User: My target is a dinitrogenase iron-molybdenum cofactor biosynthesis domain-containing protein from Ignavibacteriota, possibly just one domain of it, and my binder is a nanobody.

Target: MKIAICSLSECKYSIIANSISETKYILIYDFIENKVIEKITNNFLNSPSSEIFCAQLLISKGISAVVCQNFEDNAKKLFDAANIQVIEDIQNMMV

Starting nanobody: QVQLQESGGGLVQAGGSLRLSCAASGNISSMLTIGWYRQAPGKEREFVAAILLGFFIEYADSVKGRFTISRDNAKNTVYLQMNSLKPEDTAVYYCASHKGRYWGQGTQVTVSS

Folding the sequences together gives this model.
Amino acid sequence: MKIAICSLSECKYSIIANSISETKYILIYDFIENKVIEKITNNFLNSPSSEIFCAQLLISKGISAVVCQNFEDNAKKLFDAANIQVIEDIQNMMV
Amino acid sequence: QVQLQESGGGLVQAGGSLRLSCAASGNISSMLTIGWYRQAPGKEREFVAAILLGFFIEYADSVKGRFTISRDNAKNTVYLQMNSLKPEDTAVYYCASHKGRYWGQGTQVTVSS
Repeated sequence: MKIAICSLSECKYSIIANSISETKYILIYDFIENKVIEKITNNFLNSPSSEIFCAQLLISKGISAVVCQNFEDNAKKLFDAANIQVIEDIQNMMV
Repeated sequence: QVQLQESGGGLVQAGGSLRLSCAASGNISSMLTIGWYRQAPGKEREFVAAILLGFFIEYADSVKGRFTISRDNAKNTVYLQMNSLKPEDTAVYYCASHKGRYWGQGTQVTVSS
């Protein structure tokens, strides 16, 4: 099971990016093996099309979930249509 | 569908240790975040600790440095190692999925002085 993580660094213990458009890296994490298996550099950093383009790229990677602090509504709709779970608001996991 | 089953509760003396387990089954994507909560008699349920994936971790201030949450992804099991236990840690401990959507039945922890 592969999870995409929006990160400001190349390490899985990194700071989670505020949004896909602001993320330096997207880390593809293997849940069972507990390791990063791919590191994607965001070549569209701060571009108006960055979030949608990255969302479509991630859908092609066969991921089950995506992690970021925030997502735009259009990106959430794309992930939902692809049966990809959106995980946001990481710094507040309390109920 | 998600099922959560706690185990490892019991009676322990102050200063002692316990390890709680939360075995999770069902849709794994719904269980990427698992947390521990506790409820003492006559009190509201309070957050203890949570873990996302196996390494994004949050603790309540009252347990930092004493409790450690960890996860075995292959066994789909989350652990709460509780050290330096105090009588005020006495409660029913629940594991729960993301934002409390699914709950276990609870396990009693009693810390005697």

What is the site like?

Model: It is largely hydrophobic, combining target strand residues such as Ile3, Ile5, Tyr29 and Ile87 with loop residues such as Met1, Phe31 and the tail from Ile90 to Val95. Numbering runs sequentially along each chain, not by an antibody scheme. All structures and binding outcomes here come from computation, and none is measured. Each round is compared with the baseline, the leading design up to that point.

User: What does Leu53Trp do in the nanobody's CDR2?

Model: It is predicted to impair binding. Leu53 nestles against the target's Ile3, Ile5, Tyr29 and Phe31, whereas the tryptophan variant cannot be placed reliably. Its broad ring may fit this hydrophobic patch poorly.

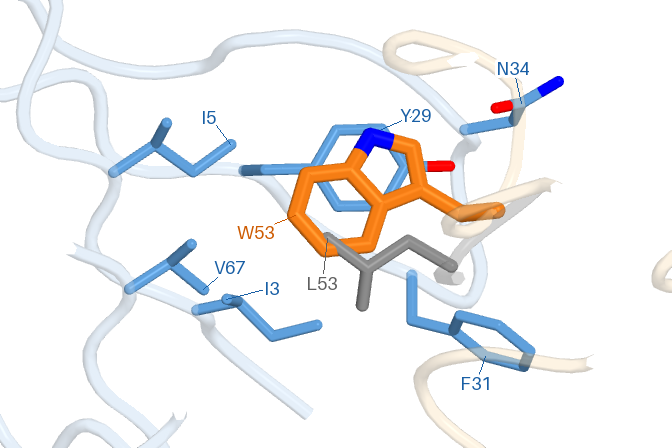
Leu53Trp, with the old side chain gray, the new one orange, and target residues including Ile3, Tyr29 and Phe31 blue. In every panel, a dashed line is a polar contact in that particular model; only those that persist from model to model count as bonds in the text.

User: And Leu53Gln?

Model: This is far inferior by the score, and no dependable pose emerges. Glutamine is near leucine in size, so the likely problem is a polar amide among nonpolar side chains.

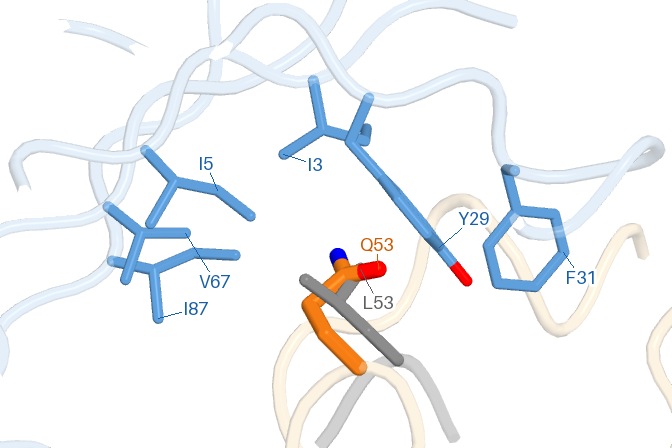
Leu53Gln overlaid on the baseline pose, near target Ile3, Ile5 and Phe31.

User: What about Glu58Arg, also in CDR2?

Model: Glu58Arg is predicted to improve binding and joins the baseline. Glutamate only grazes the target's Gln91 and Met93, while arginine hydrogen-bonds to the Gln91 backbone and lies against Met93. Its reach and ability to donate hydrogen bonds probably suit this tail. Other contacts shift too: binder Leu52 trades target Ile90 for Met93, and binder Lys99 loses its salt bridge to target Asp89.

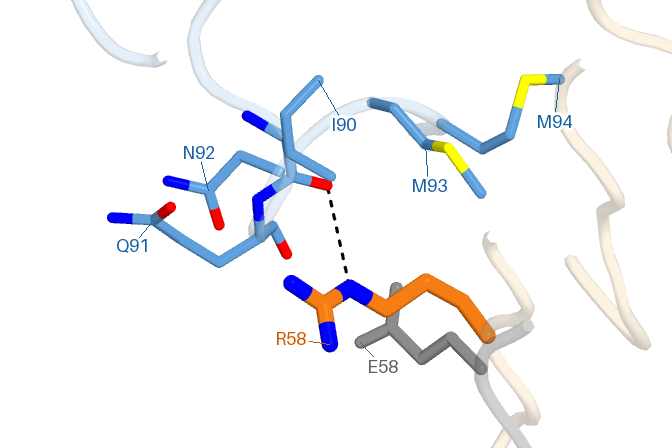
Glu58Arg beside target Gln91, Asn92 and Met93.

User: How does Leu53Glu fare?

Model: It is predicted to impair binding severely. The model finds no convincing placement, plausibly because burying a charge in leucine's hydrophobic patch is costly.

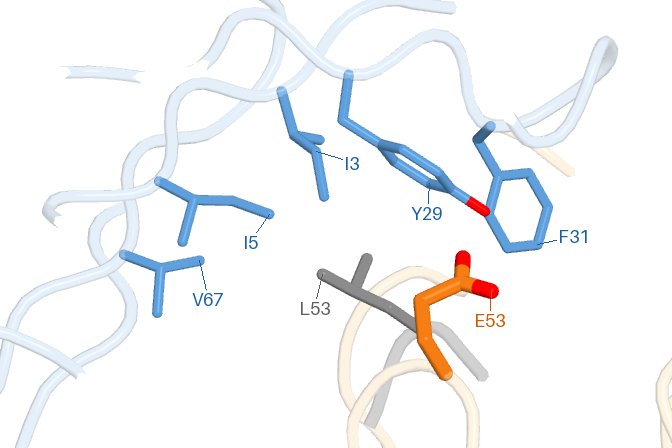
Leu53Glu with target Ile3, Ile5, Tyr29 and Phe31.

User: And Leu53Tyr?

Model: By the score it is far inferior, again with an uncertain pose. A rigid ring tipped with a hydroxyl may match neither the shape nor the chemistry of the patch.

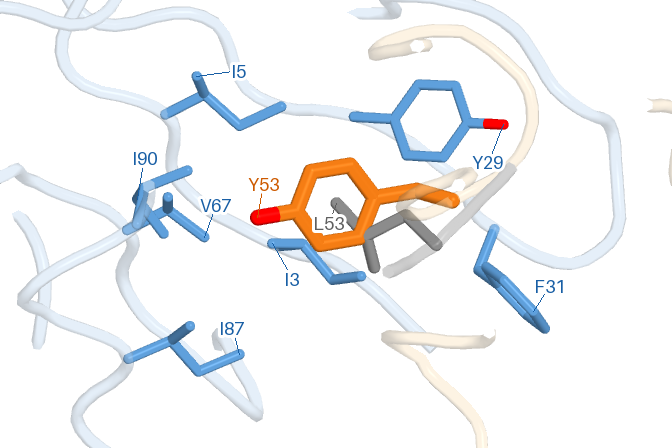
Leu53Tyr with target Ile3, Ile5, Tyr29 and Phe31.

User: What happens with Ile51Met in CDR2?

Model: It is predicted to impair binding. Isoleucine only brushes target Met93, and methionine only brushes Met94. However, binder Leu53 loses target Phe31, and the framework's Asn73 loses its hydrogen bond to target Tyr29, suggesting an indirect effect through loop shape.

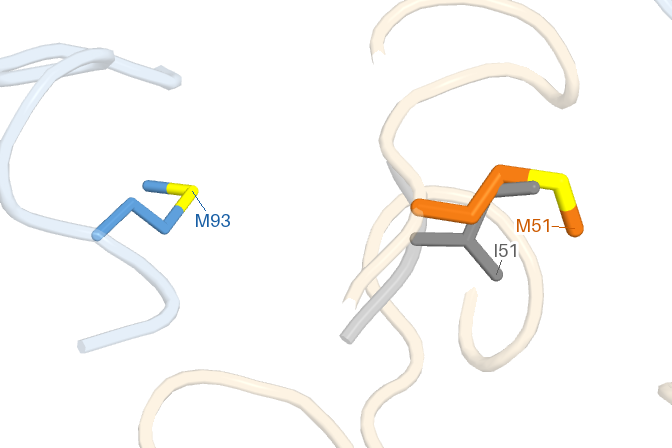
Ile51Met near target Met93.

User: Suppose Gly35Lys in CDR1 comes with Phe56Leu, Ile57Val and Arg58His in CDR2?

Model: The combination is about level by the score, so the baseline stays. Lys35 adds hydrogen bonds to the backbone of target Met93 and Val95, while His58 gives up arginine's bond to Gln91 and rests on target Met94. Leu56 keeps the contact with target Ile16, and Val57 remains peripheral. Gains and losses may cancel.

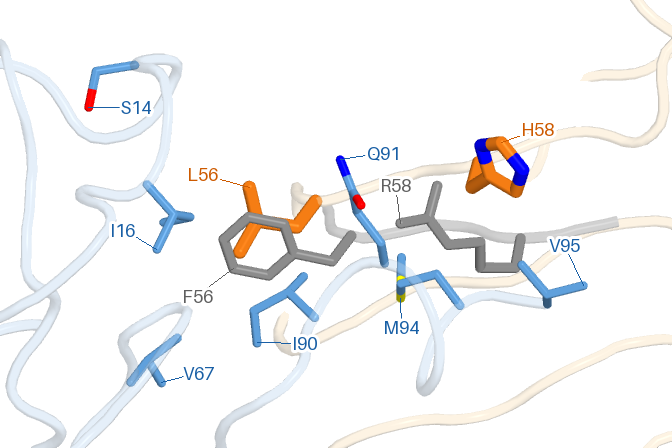
Phe56Leu and Arg58His with target Ile16, Gln91 and Met94.

User: And Ile57Val alone?

Model: Predicted binding is essentially unchanged, and the substitution is not kept. Either side chain scarcely reaches target Met93, so the missing methyl group probably matters little.

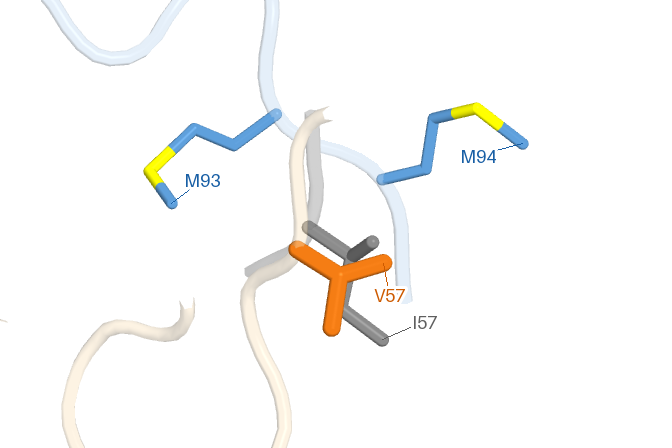
Ile57Val near target Met93 and Met94.

User: What does Arg58Met do?

Model: It is predicted to impair binding greatly. Methionine settles on target Met94, losing arginine's Met93 contact and its bond to the Gln91 backbone. That suggests a hydrogen-bond donor is valuable here. Histidine loses that bond without a net penalty, but it is polar and its companion substitutions may compensate.

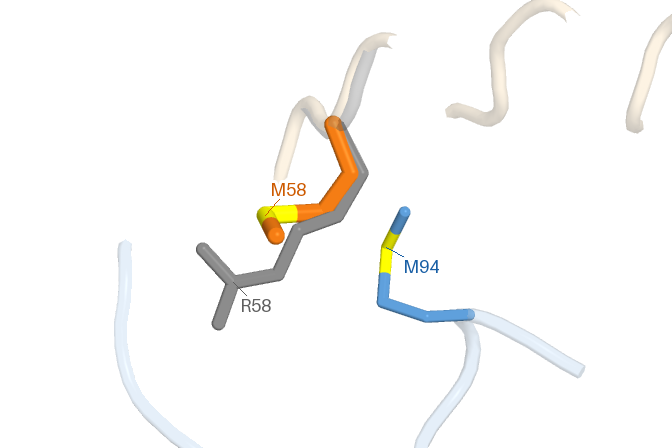
Arg58Met near target Met94, with the old binder overlaid on the new pose.

User: How about Phe55Met in CDR2?

Model: That design is inferior by the score. Phenylalanine spans the target's Ile5, Tyr13 and Tyr29, whereas methionine retains only Ile5. A flat ring likely offers the tyrosines more surface than a thin, flexible chain.

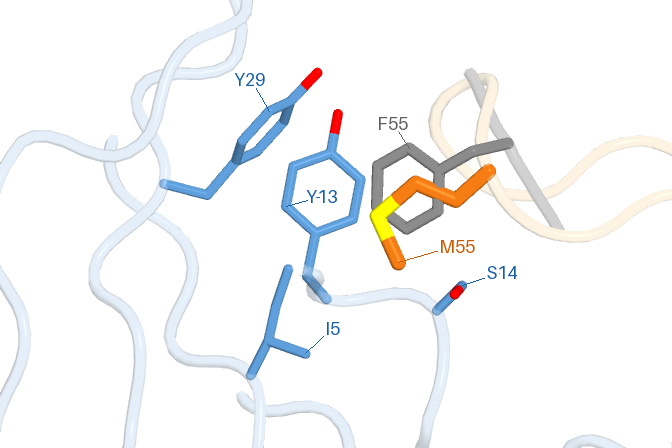
Phe55Met with target Ile5, Tyr13 and Tyr29.

User: What of Ser29Ile in CDR1 together with Leu53Ile?

Model: The pair is predicted to impair binding. Binder Ile29 contacts target Met1, Ser64, Ala65 and Gln85, where serine hardly engages, and Ile53 keeps leucine's partners. Elsewhere, binder Leu52 swaps target Ile87 for Ile90, and Phe55 loses target Tyr13. Altered branching might disturb the packing, but neither substitution can be singled out.

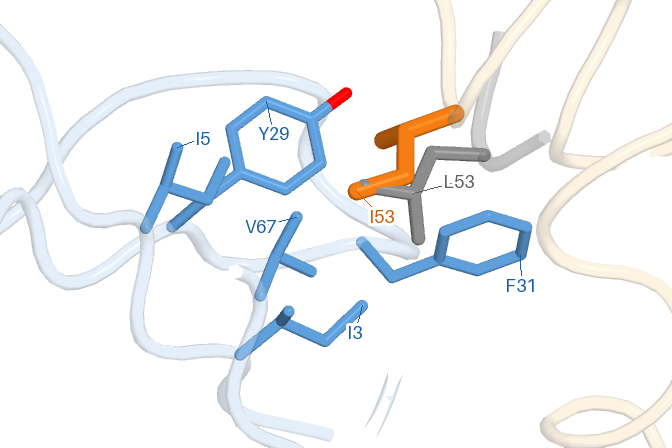
Leu53Ile with target Ile3, Ile5, Tyr29 and Phe31.

User: And Ala50Asn with Leu52Phe, both in CDR2?

Model: Together they are inferior by the score. Position 50 moves from target Met93 to Met94, bonding to its backbone, and position 52 exchanges target Ile87 and Met93 for Val67, Ile90 and Met94. Binder Leu53 loses target Ile3, so the larger residues may displace the loop despite their new contacts.

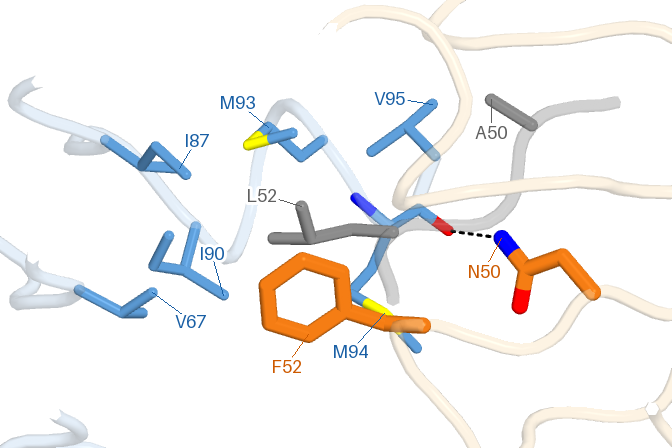
Ala50Asn and Leu52Phe with target Val67, Ile90 and Met94.

User: What comes of Ser29Phe plus Leu53Asn?

Model: They are predicted to impair binding sharply, leaving no trustworthy pose. Putting an amide in leucine's hydrophobic patch echoes the glutamine round, although a bulky ring replacing the lightly engaged serine could contribute.

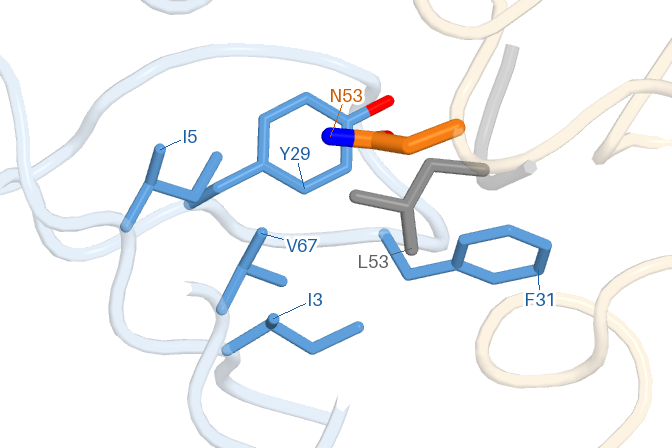
Leu53Asn overlaid on the baseline pose, near target Ile3, Ile5 and Phe31.

User: How does Thr33Ile in CDR1 do?

Model: It is superior by the score and is carried forward. Threonine just skims target Met94, whereas isoleucine presses against Met93. Replacing a hydroxyl with hydrocarbon probably suits these nonpolar methionines.

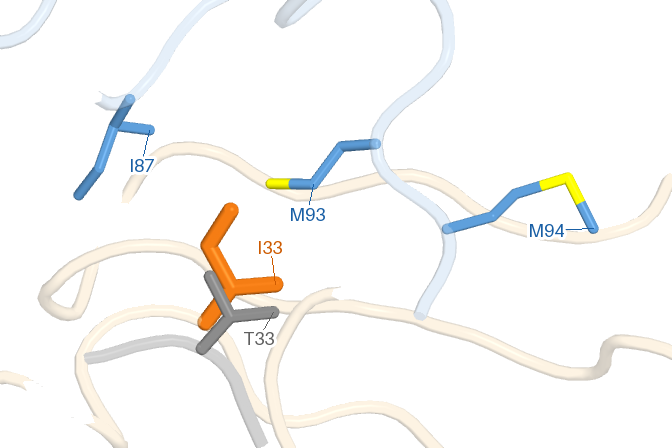
Thr33Ile with target Ile87, Met93 and Met94.

User: What about Ile28Phe and Leu32Asp in the same loop?

Model: This round is far inferior by the score. In the baseline, Ile28 contacts target Met1 and Phe31, and Leu32 sits against target Ile3, Phe31 and Ile87. The variant has no reliable placement. A charge in that hydrophobic cluster is a plausible cause, though it is not tested alone.

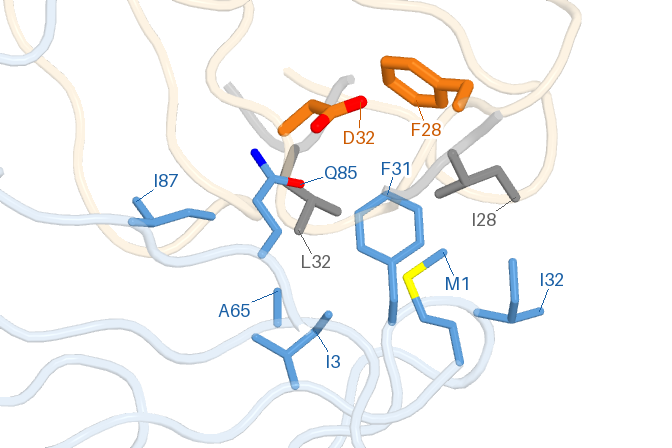
Ile28Phe and Leu32Asp overlaid on the baseline pose, near target Met1, Phe31 and Ile87.

User: And Ile28Leu, Ser29Leu, Gly54Ala and Phe56Ile, across CDR1 and CDR2?

Model: The set is predicted to improve binding, and all four enter the baseline. Leu29 rests against target Met1 and Ser64, replacing serine's faint contacts, and Ala54 just reaches target Tyr29 and Asn34. Leu28 keeps target Met1 but loses Phe31, while Ile56 keeps target Ile16 but loses Ile5. The added nonpolar surface at position 29 may help, but the gain belongs to the group.

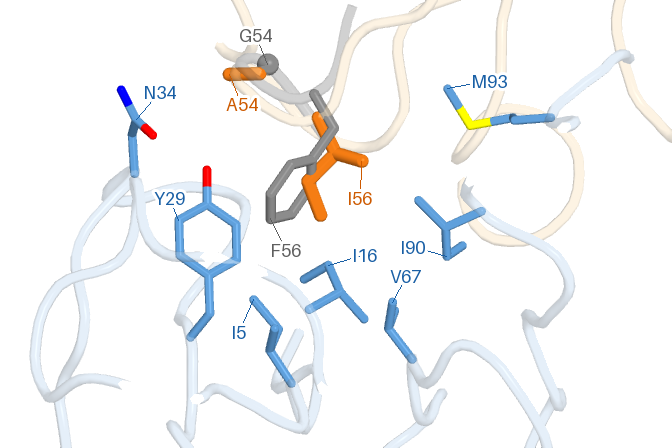
Gly54Ala and Phe56Ile with target Ile16, Tyr29 and Asn34.

User: What does Leu28His do with Lys99Phe in CDR3?

Model: They are predicted to impair binding heavily. His28 adds target Phe31 and Ile32 to its Met1 contact, and Phe99 meets target Met93, where lysine only grazes Val95. Yet binder Arg58 and Asn73 lose their hydrogen bonds to target Gln91 and Tyr29, respectively. Those losses may outweigh the extra packing.

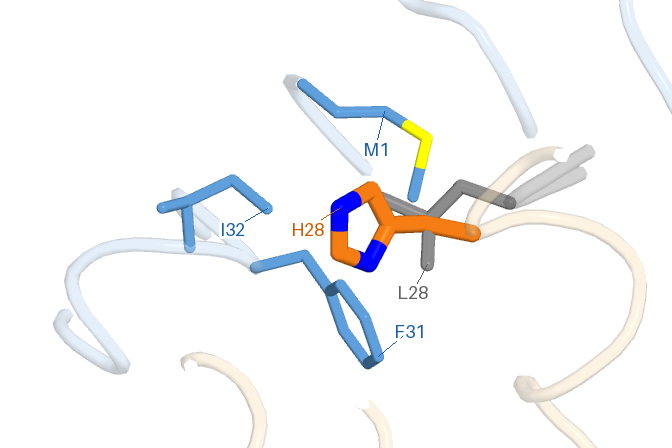
Leu28His with target Met1, Phe31 and Ile32.

User: And Ser30Asp with Ile34Leu in CDR1?

Model: This pair is superior by the score and is kept. Position 30 has no stable target contact before or after, and position 34 gains only a light touch on target Met94. Binder Ile33 and Ala50 pick up Met94, while binder Tyr37 loses target Val95. The contacts do not clearly explain the gain.

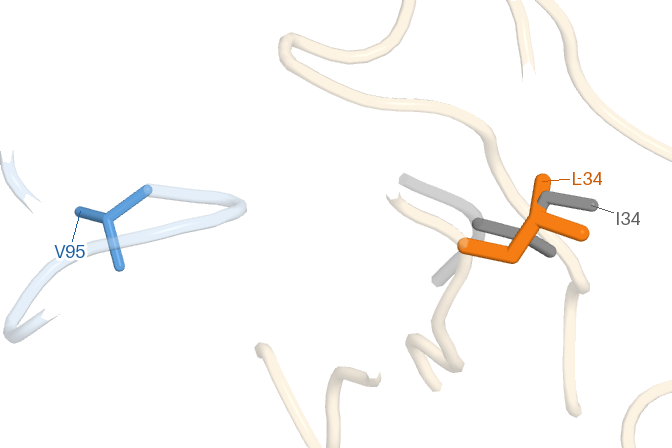
Ile34Leu near target Val95.

User: Which design leads overall?

Model: The one carrying Ile28Leu, Ser29Leu, Ser30Asp, Thr33Ile, Ile34Leu, Gly54Ala, Phe56Ile and Glu58Arg. It is far superior to the start by the score, and its interface is predicted with confidence.

Final nanobody: QVQLQESGGGLVQAGGSLRLSCAASGNLLDMLILGWYRQAPGKEREFVAAILLAFIIRYADSVKGRFTISRDNAKNTVYLQMNSLKPEDTAVYYCASHKGRYWGQGTQVTVSS

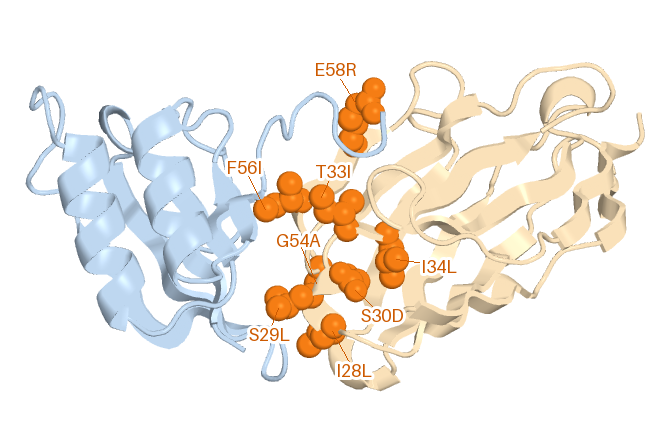
The final complex, with the target pale blue, the binder pale orange, and side chains that differ from the start as orange spheres.

User: So what does this target want from a binder?

Model: The predictions favor a closely fitted hydrophobic center. Binder Leu53 covers target Ile3, Ile5, Tyr29 and Phe31, supported by an aromatic ring at position 55 and leucines at 32 and 52. Aliphatic side chains at binder positions 28 and 29 meet target Met1, and another at 56 meets Ile16, though their support comes from combined substitutions.

Along the target's tail, the predictions favor isoleucine at binder position 33 against the methionines and arginine at 58 bonding to the backbone. The framework takes part too, with Tyr37 and Phe47 on target Met94, and Asn73 hydrogen-bonding to target Tyr29 and the Phe31 backbone.

They disfavor polar, charged or aromatic replacements at binder position 53, methionine at 51, 55 or 58, and probably a charge at 32 or added bulk at 50 and 52 together. They also caution against gaining contacts at the cost of Leu53's packing or the existing hydrogen bonds.